# Fitting a nanobody to a bacterial CPCC domain

How does a binder grip a surface where oily side chains sit among lysines, a glutamate and exposed backbone? It has to cover the nonpolar parts without leaving polar groups stranded away from water. That is the problem posed by this site on a bacterial cysteine-rich CPCC domain-containing protein.

Target sequence: MKEHNCRVCGLDIEDKPWGEDEKCPTYEVCLCCGVEFGNEDYTIESTKEYRKQWIKKGCLWFNSKKKPENWNFEEQMLDIPVEYK

Starting nanobody: QVQLVESGGGMVQPGGSLRLSCAASGFTFRNYAMSWVRRAPGKGPEWVSVIAPGAGFTSYADSVEGRFTISRDNAKNTLYLQMNSLKPEDTALYYCARHAETPDEEEYAYWGQGTQVTVSS

This is the structural model for those sequences.
Amino acid sequence: MKEHNCRVCGLDIEDKPWGEDEKCPTYEVCLCCGVEFGNEDYTIESTKEYRKQWIKKGCLWFNSKKKPENWNFEEQMLDIPVEYK
Amino acid sequence: QVQLVESGGGMVQPGGSLRLSCAASGFTFRNYAMSWVRRAPGKGPEWVSVIAPGAGFTSYADSVEGRFTISRDNAKNTLYLQMNSLKPEDTALYYCARHAETPDEEEYAYWGQGTQVTVSS
Repeated sequence: MKEHNCRVCGLDIEDKPWGEDEKCPTYEVCLCCGVEFGNEDYTIESTKEYRKQWIKKGCLWFNSKKKPENWNFEEQMLDIPVEYK
Repeated sequence: QVQLVESGGGMVQPGGSLRLSCAASGFTFRNYAMSWVRRAPGKGPEWVSVIAPGAGFTSYADSVEGRFTISRDNAKNTLYLQMNSLKPEDTALYYCARHAETPDEEEYAYWGQGTQVTVSS
């Protein structure tokens, strides 16, 4: 599966966050969880730790103006790449 | 109008159990992360546990992990905290808190009045 989703929160990313071959991160910031692609999501362990802190702080959107009105947290979590769950 | 009403507190001996409830109204309960926060006498607020919107994702402070269980019933708009193996250190006023919608707000936008838990011999 091509990696189109944030490793932390599963948000569907228009530009592939880790590039075409999943080795070249964009260094953009996820609008939902705030992770920087190529930084906190570099390893499985750092990804899971970032997610834990994000949930502890209330699952807030980094850019709250982009939060969908009918945002479904559970549905989005299903889209986390399986290796990073 | 957002309302959070805690209940289920009381006096209990060390090793005992209590189950706290928080009735929520005035907002779409299932869309918000919810936390239990406690305030011991003379101390500031201490985060206890969080549950993500919907269900399934929870996290706990180290001091309560393994002893406390947070849960929610989205059909009844109710948040729960099952507290087992209670210690005197758990004595506090326990608040149900709804998280803010944005990072530039206070971390907890709404609180209840709290329910007192007292653990003593």

All structures and binding effects here are model predictions, and experiments might disagree. Residues are numbered sequentially along each chain, not by an antibody scheme. Each mutant is compared with the parent sequence, the best design so far.

## 1. p.Gly56Leu

Is p.Gly56Leu deleterious to binding? No, it is predicted to be advantageous. Gly56, in the nanobody's CDR2 loop, has no steady contact. Leucine rests against the target's helical Glu74 and hydrogen-bonds to it through the backbone. It may both add surface and steady the loop. This mutant becomes the parent sequence.

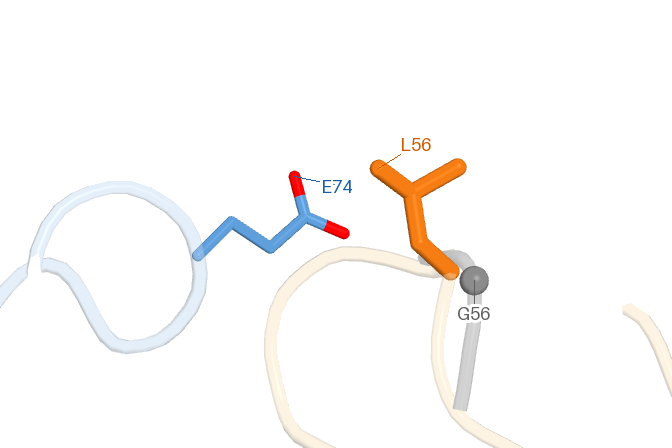
The p.Gly56Leu edit beside target Glu74, with the old residue gray, the new one orange and the target blue. Each close-up shows one of several predicted models, with close polar atoms joined by dashes; the discussion ignores those that don't recur across predictions.

## 2. p.Leu56Gly/p.Pro103Gly

What effect does p.Leu56Gly/p.Pro103Gly have? An unfavourable one: predicted binding suffers. Position 56 gives up its hold on target Glu74, while position 103, in CDR3, nearly loses target Leu60. Glycine offers no side chain to bury, so either edit could contribute.

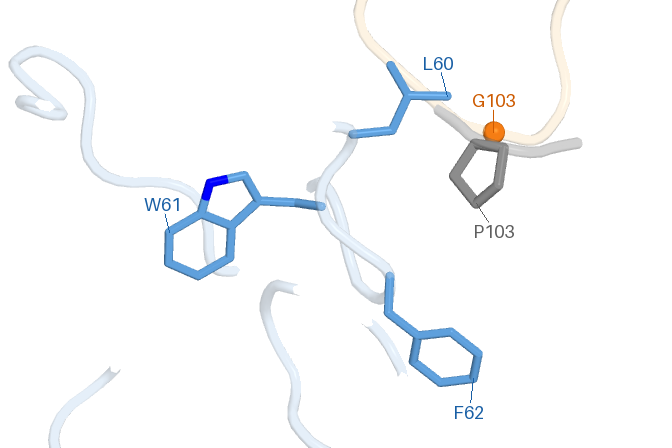
The p.Pro103Gly edit near target Leu60, Trp61 and Phe62.

## 3. p.Phe57Tyr/p.Thr102Ser

Is complex formation favoured or disfavoured by p.Phe57Tyr/p.Thr102Ser? Favoured, in the model. In CDR2, tyrosine keeps phenylalanine's place against the target's hydrophobic Ile55, Phe73 and Met77. In CDR3, threonine lies against target Ser64, whereas serine only grazes it and Leu60. These contacts do not explain the gain, but both edits carry forward.

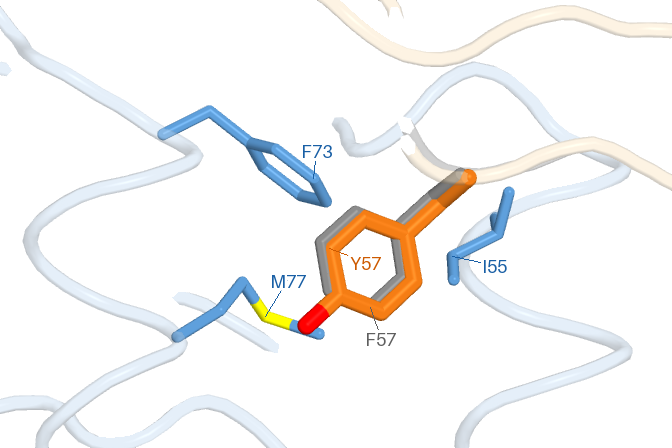
The p.Phe57Tyr edit with target Ile55, Phe73 and Met77.

## 4. p.Leu56Phe/p.Ser102Arg

Does p.Leu56Phe/p.Ser102Arg harm binding? Yes, it is predicted to. Phenylalanine still meets target Glu74 but lacks leucine's backbone hydrogen bond, while arginine makes fuller contact with target Ser64. The lost bond may outweigh that gain, though neither edit is tested alone.

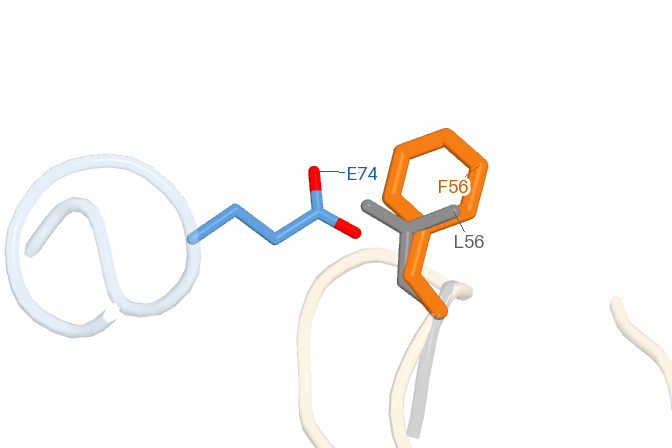
The p.Leu56Phe edit beside target Glu74.

## 5. p.Pro53Arg/p.Glu101Ser/p.Pro103Gly

How does p.Pro53Arg/p.Glu101Ser/p.Pro103Gly affect binding? Predicted binding suffers greatly, and no reliable complex emerges. In the parent sequence, Pro53 nestles against target Cys59 and Phe73, Pro103 meets target Leu60, and Glu101 only skims the surface. Removing two prolines may loosen both loops, and arginine may suit the nonpolar patch poorly.

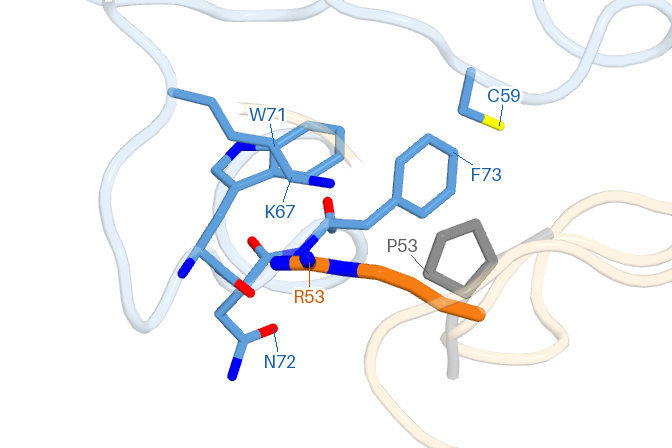
The p.Pro53Arg edit, overlaid on the parent sequence's pose, near target Cys59, Trp71 and Phe73.

## 6. p.Ser59Thr/p.Ser102Thr/p.Pro103Val

Does p.Ser59Thr/p.Ser102Thr/p.Pro103Val favour or disfavour the complex? The prediction favours it. Both threonines firm up glancing contacts, Thr59 meeting target Lys52 and Thr102 meeting target Trp61 and Ser64. Val103 retains target Leu60, adds Phe62 and forms a backbone hydrogen bond with Trp61.

The binder's unchanged Glu101 also bonds to that tryptophan's backbone and forms a salt bridge with target Lys67. Proline lacks a backbone NH, so replacing it may help the two loops pair, although no edit is isolated. All three join the parent sequence.

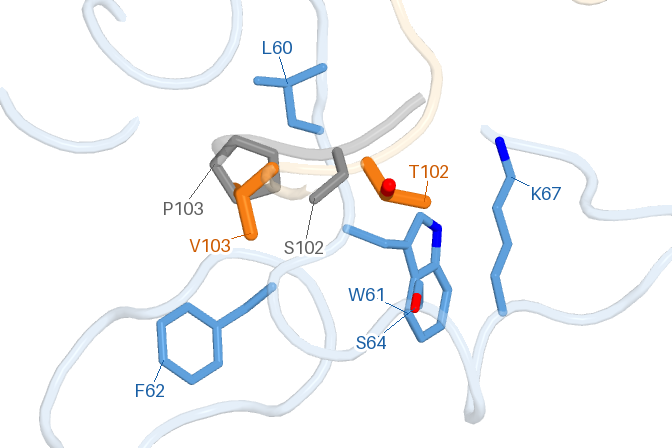
The p.Ser102Thr/p.Pro103Val edits along target Leu60, Trp61, Phe62, Ser64 and Lys67.

## 7. p.Gly54Arg/p.Tyr57Ala

Is p.Gly54Arg/p.Tyr57Ala deleterious? Yes, severely so in the model, which cannot place the nanobody with confidence. Alanine removes the ring covering target Ile55, Phe73 and Met77. Arginine adds bulk where glycine just brushes target Glu74. Lost hydrophobic cover, crowding or both could be responsible.

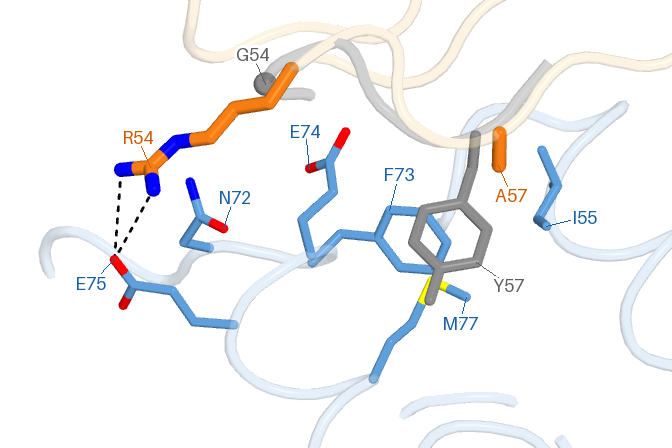
The p.Gly54Arg/p.Tyr57Ala edits near target Ile55, Phe73, Glu74 and Met77.

## 8. p.Asp104Glu/p.Glu107Ile

What does p.Asp104Glu/p.Glu107Ile do to binding? Predicted binding improves. In CDR3, Glu107 hardly reaches target Lys56 and Lys57, but isoleucine settles against Lys57, plausibly using the lysine's hydrocarbon stem.

Meanwhile, position 104 loses its hydrogen bond to target Ser64, and binder Glu101 loses its links to target Trp61 and Lys67. The contacts therefore explain the gain only partly. Both edits are kept.

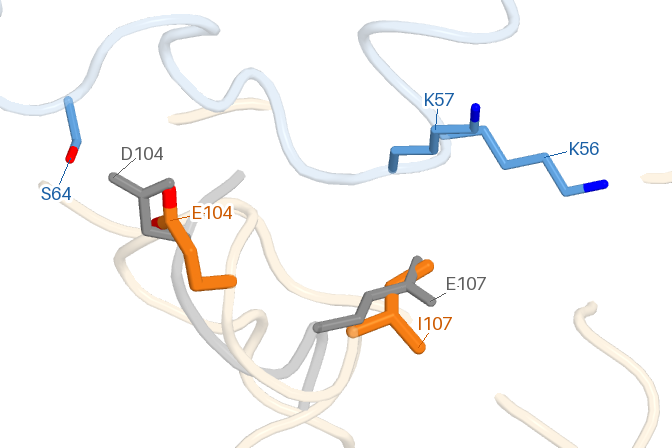
The p.Asp104Glu/p.Glu107Ile edits with target Lys56, Lys57 and Ser64.

## 9. p.His99Asn/p.Glu101Ile

Is complex formation helped or hindered by p.His99Asn/p.Glu101Ile? Greatly hindered, by prediction. Asparagine keeps histidine's hydrogen bond to the target's Lys57 backbone and its contact with Gly58, but no longer lies against Lys57. Ile101 reaches target Lys67, Val103 regains target Phe62, and both bond to the target's Trp61 backbone. The histidine ring may matter more than these gains, or losing the glutamate's charge may be costly.

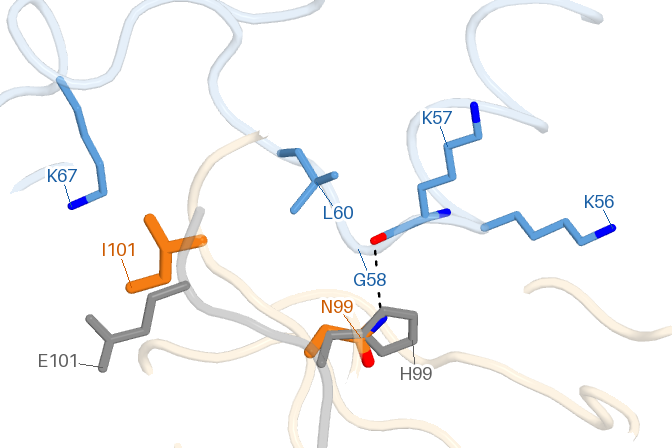
The p.His99Asn/p.Glu101Ile edits near target Lys57, Gly58, Leu60 and Lys67.

## 10. p.Ala100Val

Does p.Ala100Val damage binding? Yes, the predicted loss is large. Valine presses against target Leu60, which alanine only grazes, but binder Ile107 loses target Lys57. A larger side chain here may push CDR3 out of position, gaining one contact at another's expense.

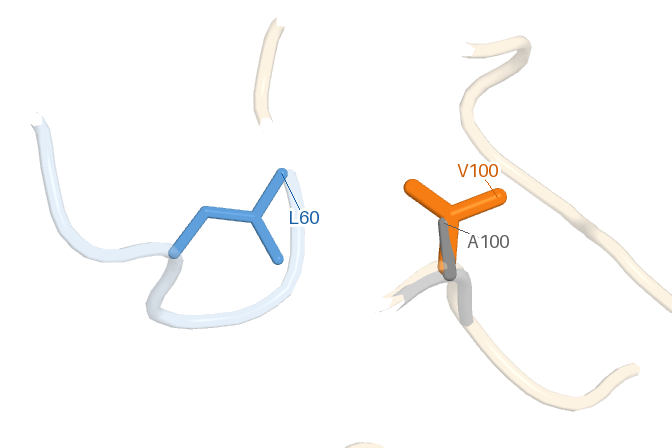
The p.Ala100Val edit beside target Leu60.

## 11. p.Val50Ile/p.Thr102Ile

How does binding respond to p.Val50Ile/p.Thr102Ile? Very unfavourably in the model, with no dependable bound arrangement. In the parent sequence, Val50 of CDR2 sits against target Ile55 and Lys56, and Thr102 against target Ser64. Both edits add bulk, and this mutant cannot separate their effects.

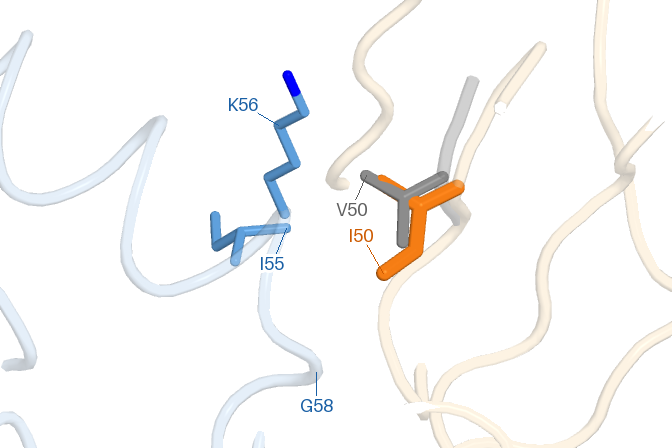
The p.Val50Ile edit near target Ile55, Lys56 and Gly58.

## 12. p.Thr102Ile

Is the complex favoured or disfavoured by p.Thr102Ile alone? Neither: predicted binding is about the same. Isoleucine meets target Ser64 as threonine does, so the hydroxyl seems dispensable. This points to p.Val50Ile as the likelier problem in the previous mutant, perhaps because valine already fills the space. The parent sequence keeps Thr102.

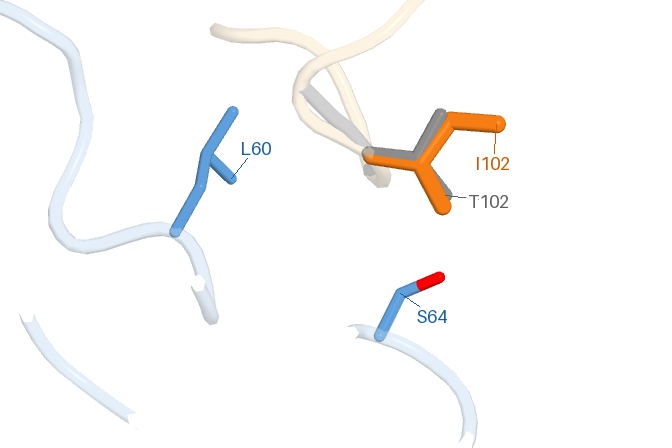
The p.Thr102Ile edit with target Leu60 and Ser64.

## 13. p.Ala52Val/p.Gly54Leu/p.Ala100Val

Is p.Ala52Val/p.Gly54Leu/p.Ala100Val detrimental? Yes, predicted binding is far poorer, and the nanobody's placement is uncertain. Three small residues grow: Ala52 against target Phe73, Gly54 near target Glu74 and Ala100 near target Leu60. Since p.Ala100Val is damaging alone, crowding in CDR2 remains only a possibility.

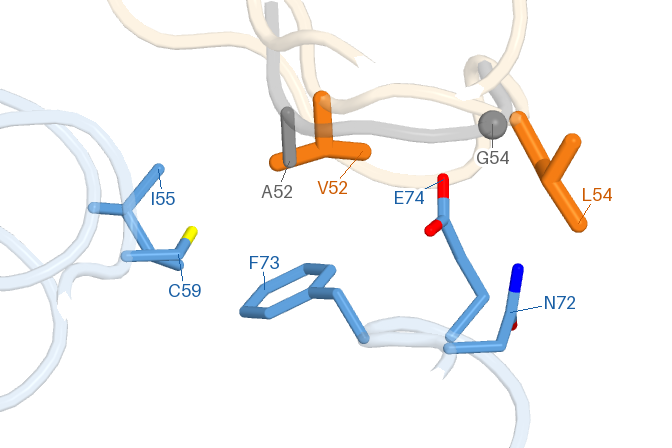
The p.Ala52Val/p.Gly54Leu edits near target Ile55, Cys59, Phe73 and Glu74.

## 14. p.Leu56Gly/p.Val103Pro

What is the effect of p.Leu56Gly/p.Val103Pro? Unfavourable: computed binding weakens. Proline preserves the contact with target Leu60, but glycine surrenders the hydrogen bond and close fit to target Glu74. That agrees with the first mutant, though proline may share the cost.

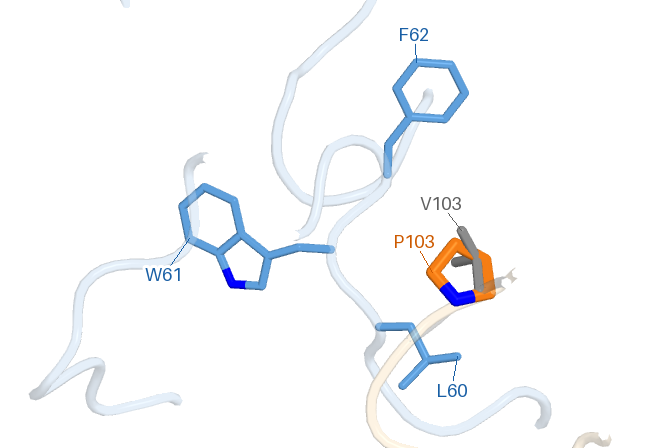
The p.Val103Pro edit beside target Leu60, Trp61 and Phe62.

## 15. p.Pro53Trp/p.Thr102Tyr

Does p.Pro53Trp/p.Thr102Tyr promote or oppose complex formation? It is predicted to oppose it strongly, leaving no trustworthy structure. Large aromatic rings replace compact residues that meet target Cys59 and Phe73 (Pro53) and target Ser64 (Thr102). They may not fit, or CDR2 may need proline's rigidity.

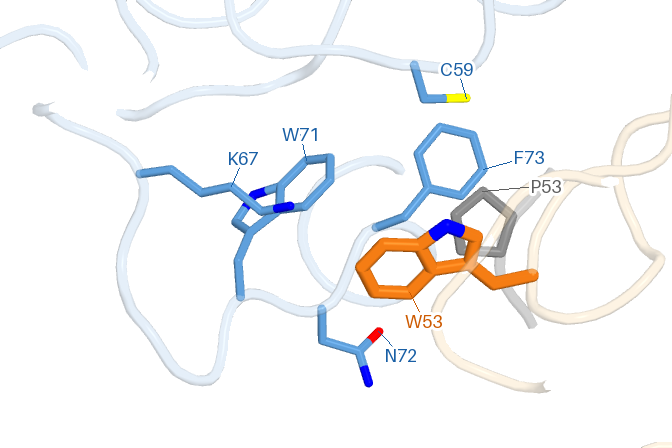
The p.Pro53Trp edit near target Cys59, Trp71 and Phe73.

## 16. p.Leu56Gly/p.Ala100Arg

Is p.Leu56Gly/p.Ala100Arg deleterious? Yes, by a wide predicted margin. Glycine lets go of target Glu74. Arginine gains contact with target Leu60, and binder Tyr57 with target Arg51, but binder His99 loses target Lys57 and binder Thr102 loses target Ser64. As with valine, bulk at position 100 may displace CDR3.

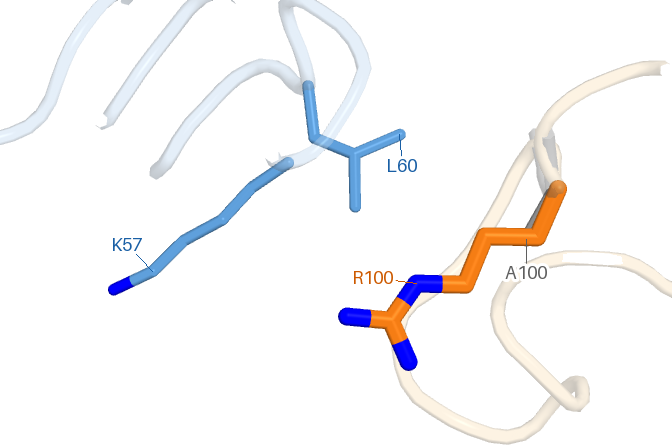
The p.Ala100Arg edit with target Lys57 and Leu60.

## 17. p.Leu56Lys/p.Tyr57Ser

How does p.Leu56Lys/p.Tyr57Ser change binding? Predicted binding falls sharply, with no convincing complex. Lysine could in principle pair with target Glu74, where leucine sits, but serine cannot replace the ring over target Ile55, Phe73 and Met77. Ring loss is a plausible cause, though it is never tested alone.

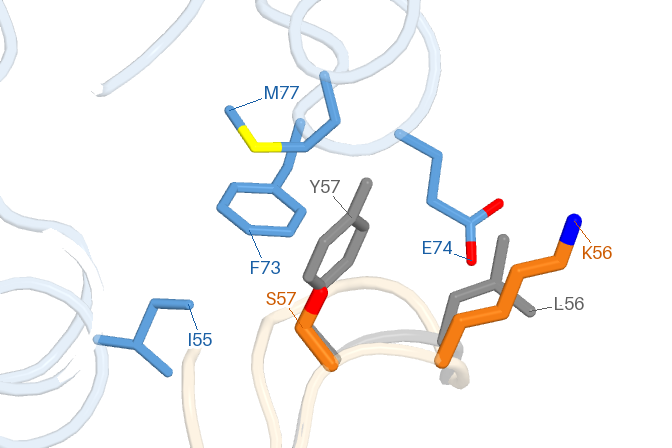
The p.Leu56Lys/p.Tyr57Ser edits near target Ile55, Phe73, Glu74 and Met77.

## What this target wants

The best design is mutant 8, which carries p.Gly56Leu/p.Phe57Tyr/p.Ser59Thr/p.Pro103Val/p.Asp104Glu/p.Glu107Ile. Its predicted binding is far better than the starting nanobody's, with moderate confidence in the interface.

Final sequence: QVQLVESGGGMVQPGGSLRLSCAASGFTFRNYAMSWVRRAPGKGPEWVSVIAPGALYTTYADSVEGRFTISRDNAKNTLYLQMNSLKPEDTALYYCARHAETVEEEIYAYWGQGTQVTVSS

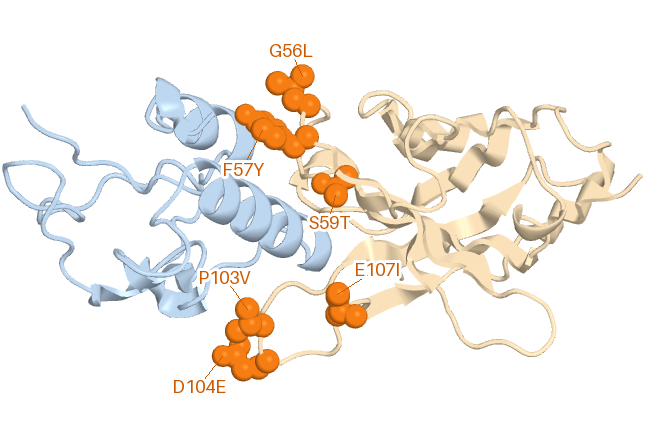
The final complex, with the target pale blue, the binder pale orange and the changed side chains as orange spheres.

In CDR2, the predictions favour an aromatic ring at position 57 over target Ile55, Phe73 and Met77. They also favour leucine at 56 against target Glu74, the only improvement traced to a single edit. Compact Val50, Ala52, Pro53 and Thr59 complete this face, supported by CDR1's Ala33 on target Gly58 and framework Trp47 on target Lys56.

In CDR3, the preferred design places His99 and nonpolar Ile107 against target Lys57, sets valine at 103 against target Leu60, and keeps a small alanine at 100. Position 102 accepts threonine or isoleucine about equally.

The predictions argue against glycine at 56 and added bulk at 100. On the less direct evidence of combined edits, they also discourage enlarging positions 50 and 52–54 or removing the rings at 57 and 99. A new contact seems worth having only when the rest of the loop can accommodate it.